Client: The target is a TubC N-terminal docking domain-containing protein from Methylobacter, possibly just one domain of it. What site does my 69-residue minibinder face?

Target sequence: MSALLRIEKAGFKVYLDGDNLGISPAKDLTQPQREFLKSHKAEIITELSTYQKIINWLASIGEEDQLIINETIDCCKADPDTLSYFSQRADGITRPH

Starting binder: MPEEAWEAYTLADLRAIAFIFERAIRRIEREGGGEKSRRRLRRLQERLRRLQRVIEIKKEEERRRRRAA

The two are predicted to dock like this:
């Protein structure tokens, strides 16, 4: 289970805030959870950045329905092959016209 | 999204998006719900039908290219 998924399953929302992580609700983080976030910060940022690129790609093709976006991300989290496929699309490795 | 923009994407991309639409529809159907859920379901189904139409167009274009080659 990825570091991001472990924190999300603990009931927190994690998001990119510039070069840092945003956590909600931050006041509910325990000290062990704070230490976990610090030690896995780069990994979590990388995962969030990948998902944000996929979200941005979906928007570029006109998909802005939050339900569909959430389902796409859930599929990526559950299946490494799906994640690899959408990551490549989102990185601009697309077939032209 | 206009169907013209979808023409810029591969058949594989469109099929992957259609798969996600189907999963979302099944989840809404399983959860059930009130009028909000039914409206969202209709919108997703309509979008899926449009996407499937584009997919069929691309399949026909592939067949035409094979004949021209």
């Amino acid at each position: 289970m990825s570091a991001l998924l472990r924190i999300e399953k603990a009931g927190f929302k994690v998001y990119l805030d510039g070069d840092n992580l945003g956590i909600s609700p931050a006041k509910d983080l325990t000290q062990p959870q704070r230490e976990f976030l610090k030690s896995h910060k780069a990994e979590i940022i990388t995962e969030l950045s990948t998902y944000q690129k996929i979200i941005n790609w979906l928007a570029s093709i006109g998909e802005e329905d939050q339900l569909i976006i959430n389902e796409t991300i859930d599929c990526c989290k559950a299946d490494p092959d799906t994640l690899s496929y959408f990551s490549q699309r989102a990185d601009g490795i697309t077939r032209p016209h | 999204m206009p169907e013209e923009a979808w023409e810029a994407y591969t058949l594989a991309d469109l099929r992957a998006i259609a798969f996600i639409f189907e999963r979302a529809i099944r989840r809404i159907e399983r959860e059930g719900g009130g009028e909000k859920s039914r409206r969202r379901l209709r919108r997703l189904q309509e979008r899926l039908r449009r996407l499937q139409r584009v997919i069929e167009i691309k399949k026909e274009e592939e067949r035409r290219r094979r004949r021209a080659a």

Consultant: A mostly helical surface, where the target's nonpolar W57, I61, L67, I68, Y85 and F86 lie alongside acidic E63, D65, E71 and D74 and basic R89. The binder's second helix makes most of the contacts, helped by its third helix and loop residues. All structures and outcomes here come from computed predictions of the interface, not from measurements.

Client: The starting binder is our first reference. Its R23, in helix 2, lies against target E71 and C75 and forms a salt bridge with E71. True or false: R23Y would cost it some binding.

Consultant: True, binding is predicted to drop. The variant has no reliable placement on the target, so its contacts are unknown. Tyrosine lacks the positive charge that pairs with E71, which may be the reason.

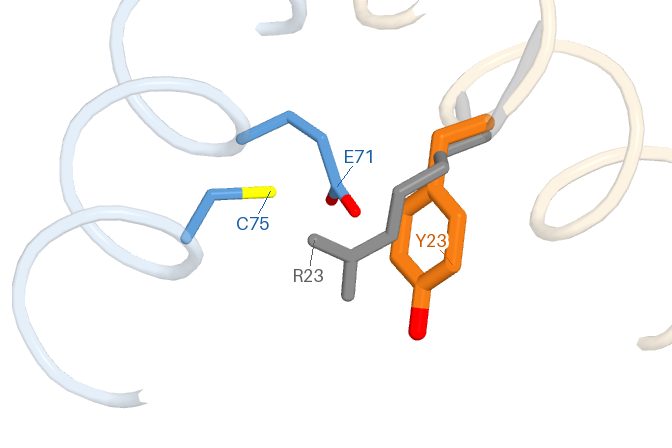
Binder R23Y overlaid on the reference pose, with the old side chain gray, the new one orange, and target E71 and C75 blue. Each close-up shows one of several predicted models, with close polar atoms joined by dashes; the description keeps to bonds found in a majority of the models.

Client: Binder A8, in helix 1, has no consistent target contact. How does A8T alter recognition of the target?

Consultant: Predicted recognition improves, and this becomes the reference. T8 only grazes target P96. Elsewhere, binder D13 gains contact with target W57 and binder R47 a salt bridge to target D65, while binder F21 loses touch with target E63. The benefit may come from a small shift in how the binder sits.

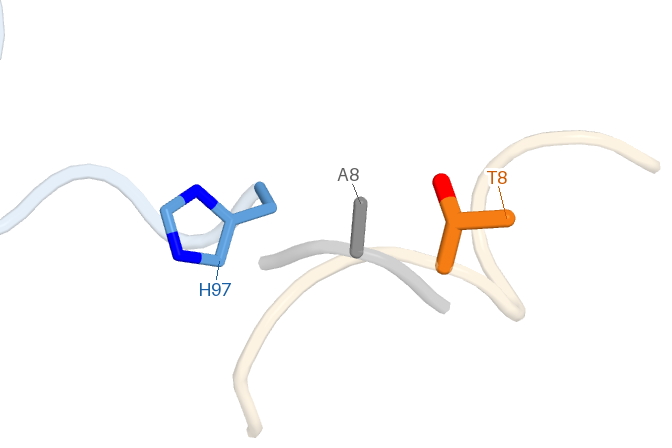
Binder A8T, shown with target H97.

Client: In this reference, binder A24 in helix 2 rests against target E71. Does A24I make a better binder?

Consultant: No, a far worse one in the predictions, with no dependable bound arrangement. Alanine lets a helix approach its partner closely, and branched isoleucine probably needs more room than this spot offers.

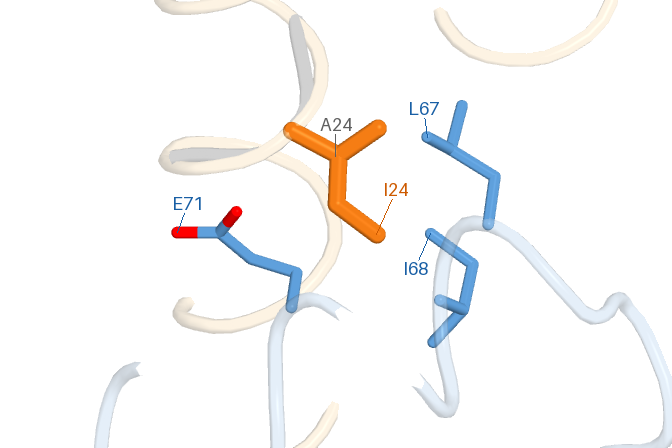
Binder A24I overlaid on the reference pose, with target L67, I68 and E71.

Client: Binder A16, also in helix 2, nestles against target Y85 and F86. What happens to binding if we go with A16I?

Consultant: It is expected to weaken, and the binder's position becomes uncertain. Aromatic rings often welcome nonpolar neighbours, but alanine may already fill the space beside these.

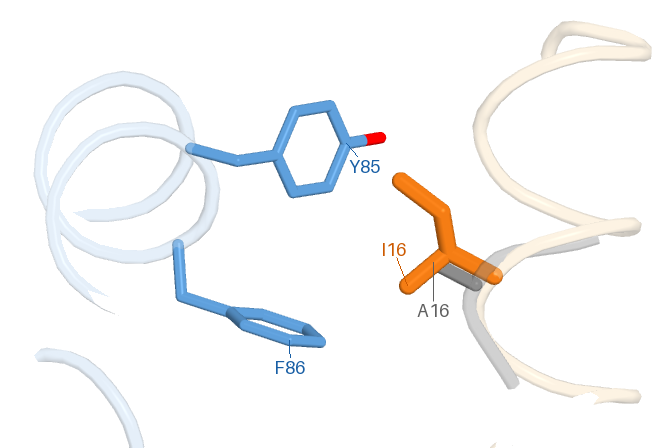
Binder A16I beside target Y85 and F86.

Client: Further along helix 2, binder R27 forms salt bridges with target E71 and D74. True or false: R27S would cost some binding.

Consultant: True, a loss is predicted, and no clear pose emerges. Serine is short and neutral, so it presumably cannot replace arginine's reach toward those acids.

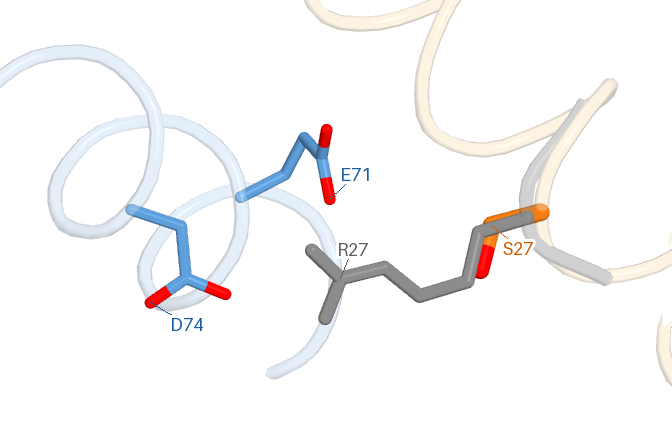
Binder R27S with target E71 and D74.

Client: Back to binder R23, which touches target C75 and pairs with E71. How does R23E alter recognition?

Consultant: Computed recognition worsens, with no trustworthy contacts to inspect. Reversing the charge would put an acid next to target E71, likely turning attraction into repulsion.

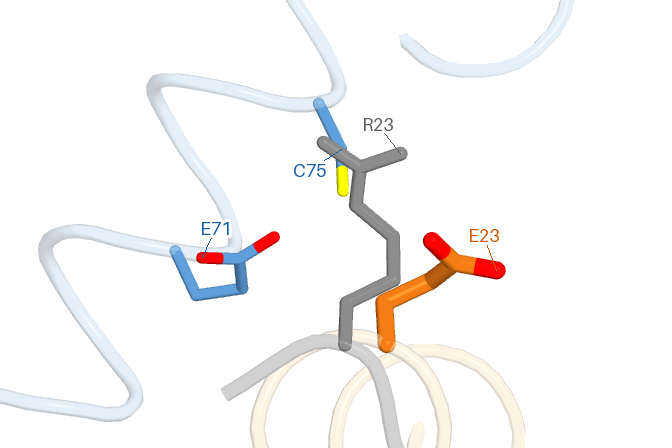
Binder R23E with target E71 and C75.

Client: Binder T10, in the loop before helix 2, makes no lasting contact with the target. Does T10Q make a better binder?

Consultant: No, it is predicted to be worse. Q10 finds no regular partner either, so the contacts don't explain the result.

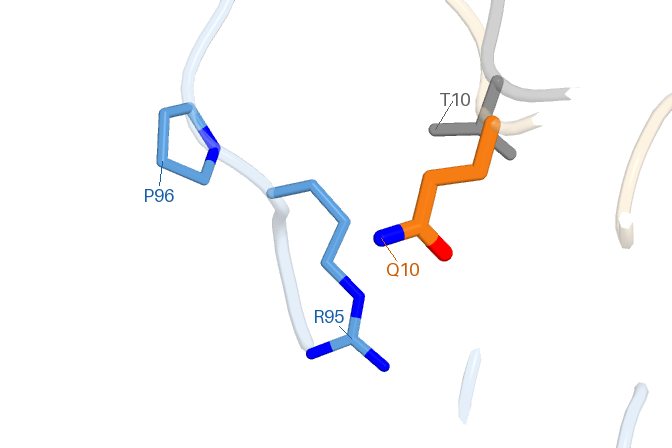
Binder T10Q, shown with target R95 and P96.

Client: What happens to binding with R27Y, replacing the binder arginine that pairs with target E71 and D74?

Consultant: Predicted binding gets much weaker, and the binder cannot be placed with confidence. Like serine, tyrosine gives up the charge, and its rigid ring may also be awkward to accommodate.

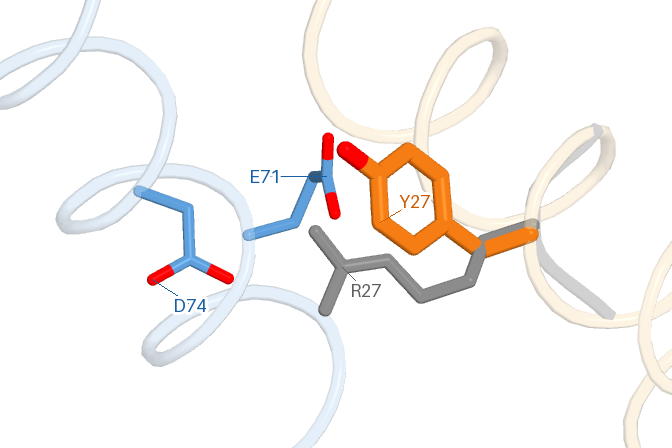
Binder R27Y overlaid on the reference pose, with target E71 and D74.

Client: The next step combines M1S and F21T. Binder M1, at the chain's start, touches target G62, and binder F21, in helix 2, meets target I68. True or false: the pair would cost some binding.

Consultant: True, modelled binding falls, and the pose is unresolved. Losing a large nonpolar ring against I68 is a plausible cause, but this step cannot separate the two changes.

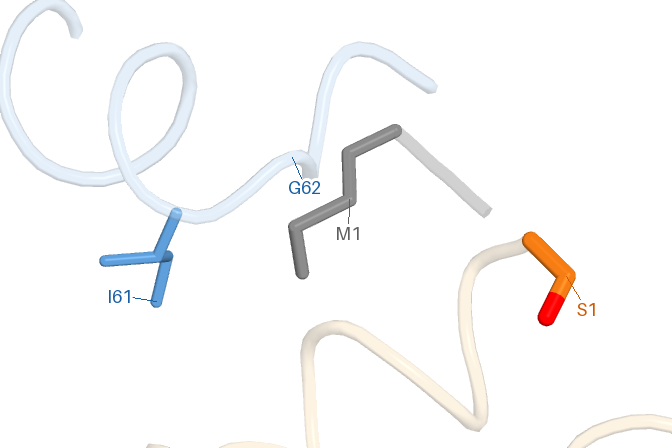
Binder M1S overlaid on the reference pose, with target I61 and G62.

Client: Binder I20, in helix 2, sits among target E71, T72, C75 and F86, and binder R23 shares E71 and C75. How do I20V and R23Y together alter recognition?

Consultant: It worsens sharply in the predictions, leaving no credible placement. R23Y was already unfavourable in the starting binder, and trimming its neighbour one helical turn away may further loosen the same patch.

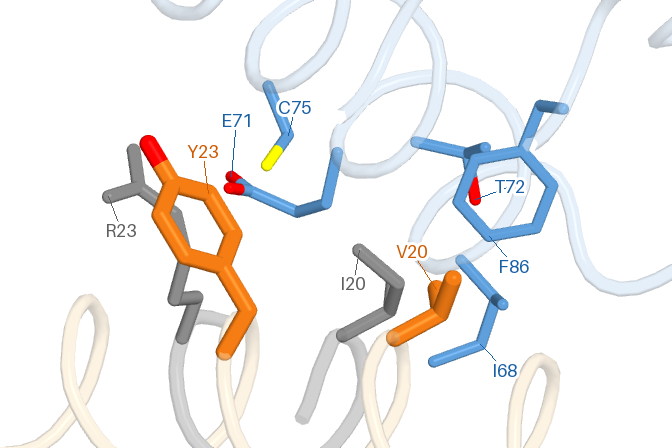
Binder I20V and R23Y with target I68, E71, T72, C75 and F86.

Client: Does R23N make a better binder, with a small polar side chain where arginine meets target E71 and C75?

Consultant: No, a worse one is predicted, again without a settled pose. Aromatic, acidic and neutral polar replacements all fall short, which suggests that position 23 needs arginine's charge, its length, or both.

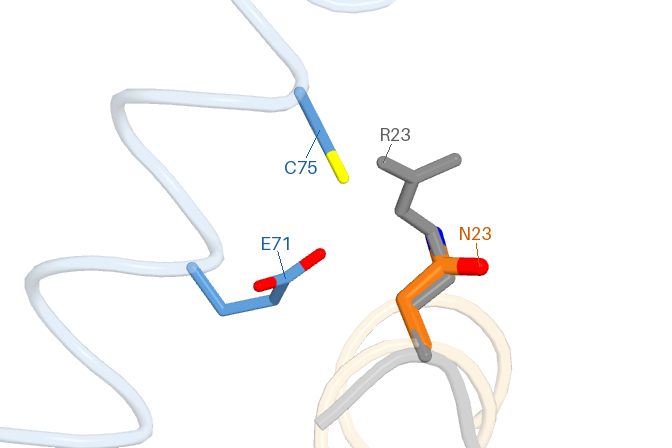
Binder R23N with target E71 and C75.

Client: What happens to binding if we go with A16V, at the binder alanine facing target Y85 and F86?

Consultant: Computed binding gets weaker, and the new contacts cannot be read reliably. Valine is smaller than isoleucine, but both branch close to the backbone and favour helices less than alanine does. Crowding or a less stable helix could account for both results.

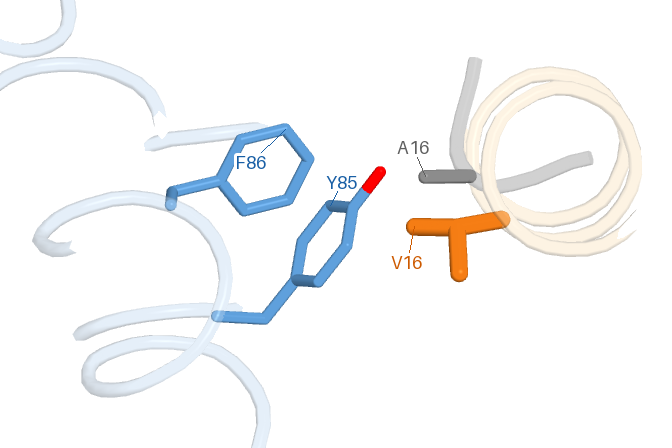
Binder A16V beside target Y85 and F86.

Client: Binder A24 lies against acidic target E71. True or false: A24R would cost some binding.

Consultant: True, and the predicted loss is large, with no convincing bound structure. Arginine might seem to suit a nearby acid, but taken with A24I, this suggests that space matters more than charge here.

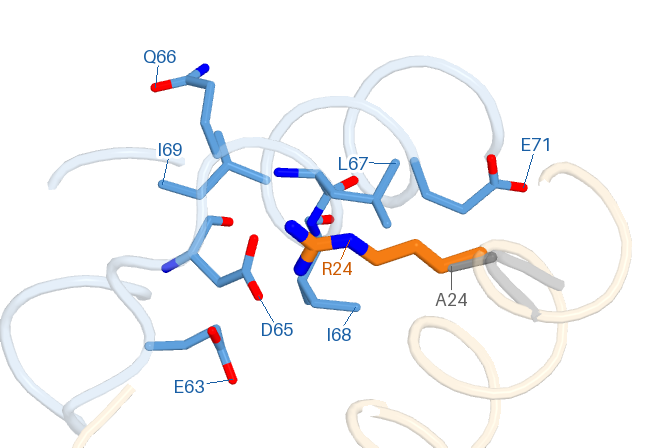
Binder A24R overlaid on the reference pose, with target residues including E63, D65, L67, I68 and E71.

Client: How does I20V alone alter recognition, given that the binder's isoleucine contacts target E71, T72, C75 and F86?

Consultant: Modelled recognition worsens, though less than with R23Y added, and the placement is doubtful. Valine is only one carbon smaller, so the fit probably depends on isoleucine's full reach.

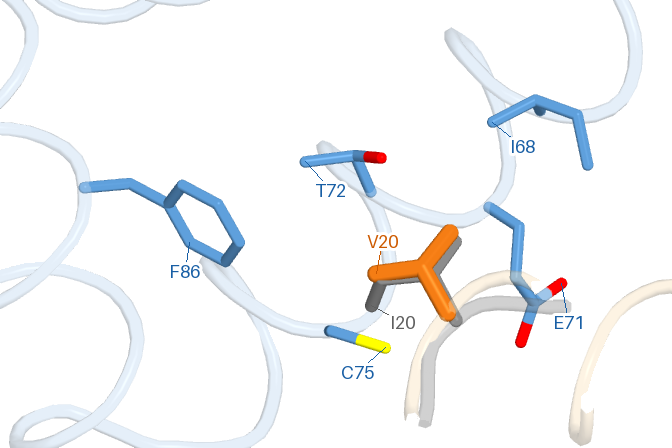
Binder I20V with target I68, E71, T72, C75 and F86.

Client: The binder's loop residue Y9 leans on target I61, and its R40, in helix 3, on target L67. Do Y9R and R40E together make a better binder?

Consultant: Yes, a far better one by prediction, and both join A8T in the reference. R9 keeps the I61 contact and adds a hydrogen bond to the backbone of target S60. E40 still lies against L67, while binder R43 gains a salt bridge with target D65. The new polar contacts may explain the gain, but neither change can take the credit alone.

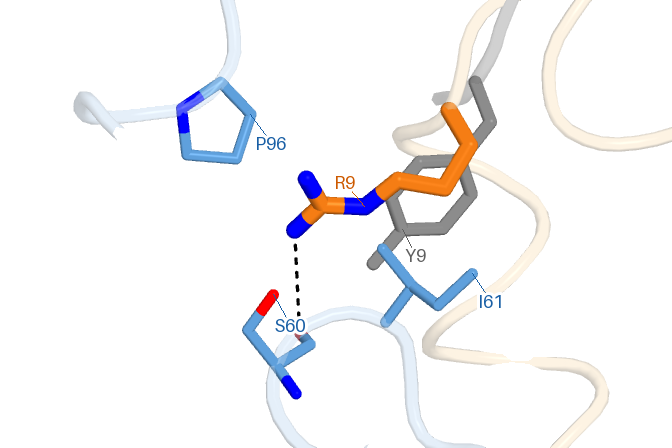
Binder Y9R with target S60, I61 and P96.

Client: Binder T10 still has no steady partner on the target. What happens to binding with T10I?

Consultant: It is predicted to improve, so the reference takes on T10I. I10 just brushes target R89. Meanwhile, binder R9 comes near the like-charged R89, and binder R27 loses its bridge to target D74. Neither looks helpful, so the contacts leave this gain largely unexplained.

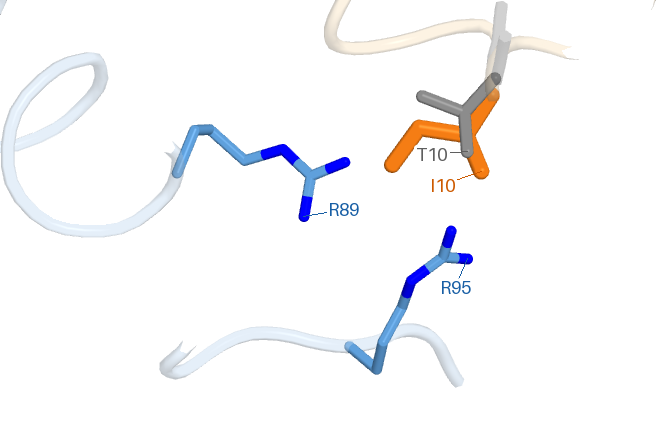
Binder T10I with target R89 and R95.

Client: In helix 2, binder A16 meets target Y85 and F86, while binder I17 only skims target I61. True or false: A16Y with I17G would cost some binding.

Consultant: True, a great deal is expected to be lost, and no pose is dependable. Tyrosine may overcrowd position 16, in keeping with the other enlargements there, and glycine tends to destabilise helices. Either or both could be responsible.

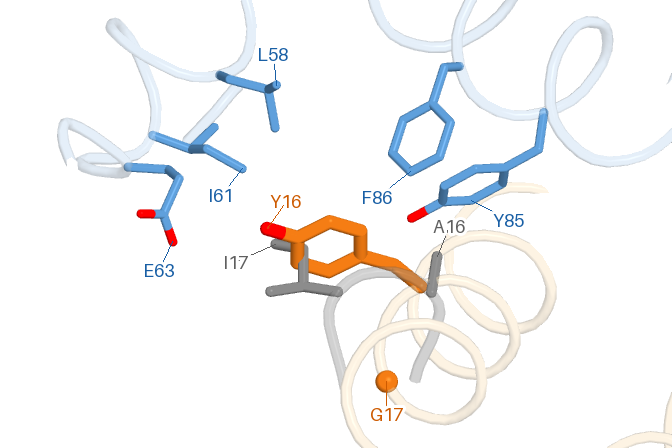
Binder A16Y and I17G with target residues including I61, Y85 and F86.

Client: Binder R27 now pairs only with target E71. How does R27K alter recognition?

Consultant: Predicted recognition worsens. Yet K27 bridges to both target E71 and D74, and binder R9 is no longer close to target R89, so the contacts don't account for it. Arginine's broad, flat charged group may offer something that lysine's charge cannot replace.

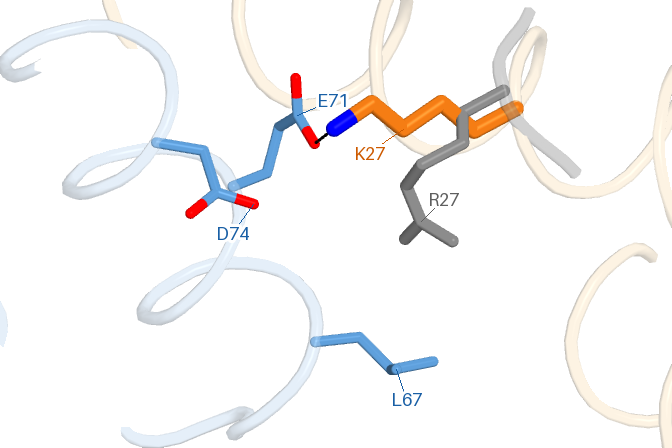
Binder R27K with target L67, E71 and D74.

Client: Binder E40, in helix 3, now makes only glancing contact with target L67. Does E40A make a better binder?

Consultant: No, a far worse one, as computed. A40 still grazes L67. Binder F21 regains target E63, binder R27 regains target D74, and binder R9 moves away from target R89, none of which explains a loss. Glutamate may act indirectly, perhaps by positioning the binder's nearby R43.

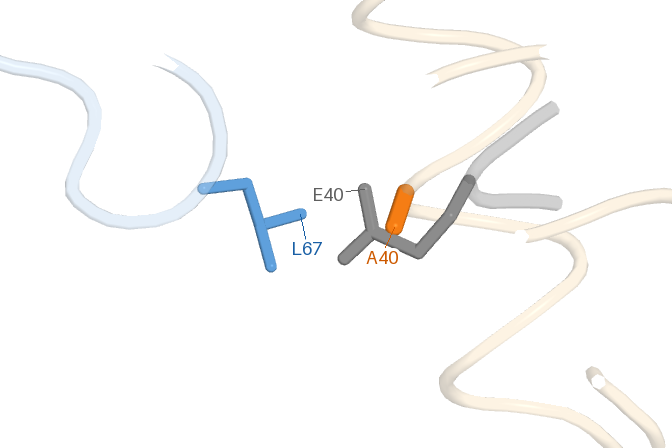
Binder E40A beside target L67.

Client: Which design comes out best overall?

Consultant: The one carrying A8T, Y9R, T10I and R40E. It is predicted to bind far better than the starting binder, and its interface is modelled with confidence.

Final binder: MPEEAWETRILADLRAIAFIFERAIRRIEREGGGEKSRRELRRLQERLRRLQRVIEIKKEEERRRRRAA

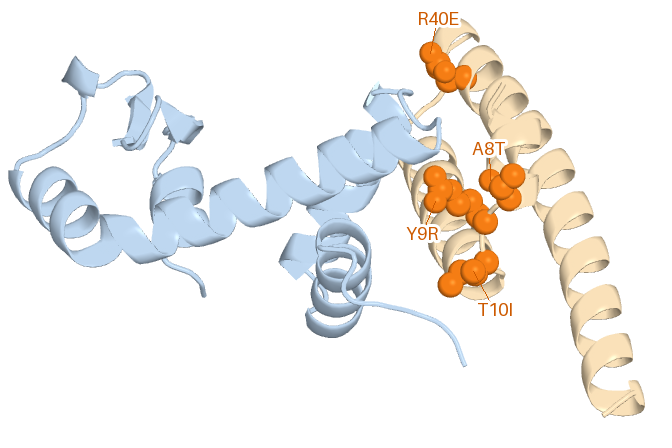
The final complex, with the target pale blue, the binder pale orange, and side chains that differ from the start as orange spheres.

Client: So what does this target want from a binder?

Consultant: The predictions favour a closely fitted helix 2. That means small alanines at binder position 16, against target Y85 and F86, and at 24, against target E71, with isoleucine at 20 reaching target T72, C75 and F86. Arginines at 23 and 27 pair with target E71.

Other modelled contacts are never probed individually. Binder D13 hydrogen-bonds to target Y85 and pairs with R89, the binder's nonpolar F21, I28 and L44 cover target L67 and I68, and its R43 and R47 meet the target's acidic loop at E63 and D65. Around this core, the predictions favour threonine at 8, isoleucine at 10, and arginine at 9 together with glutamate at 40.

They argue against enlarging binder positions 16 or 24, shortening 20, replacing the arginine at 23 or 27 (even with lysine at 27), or cutting E40 back to alanine, however little it seems to touch the target.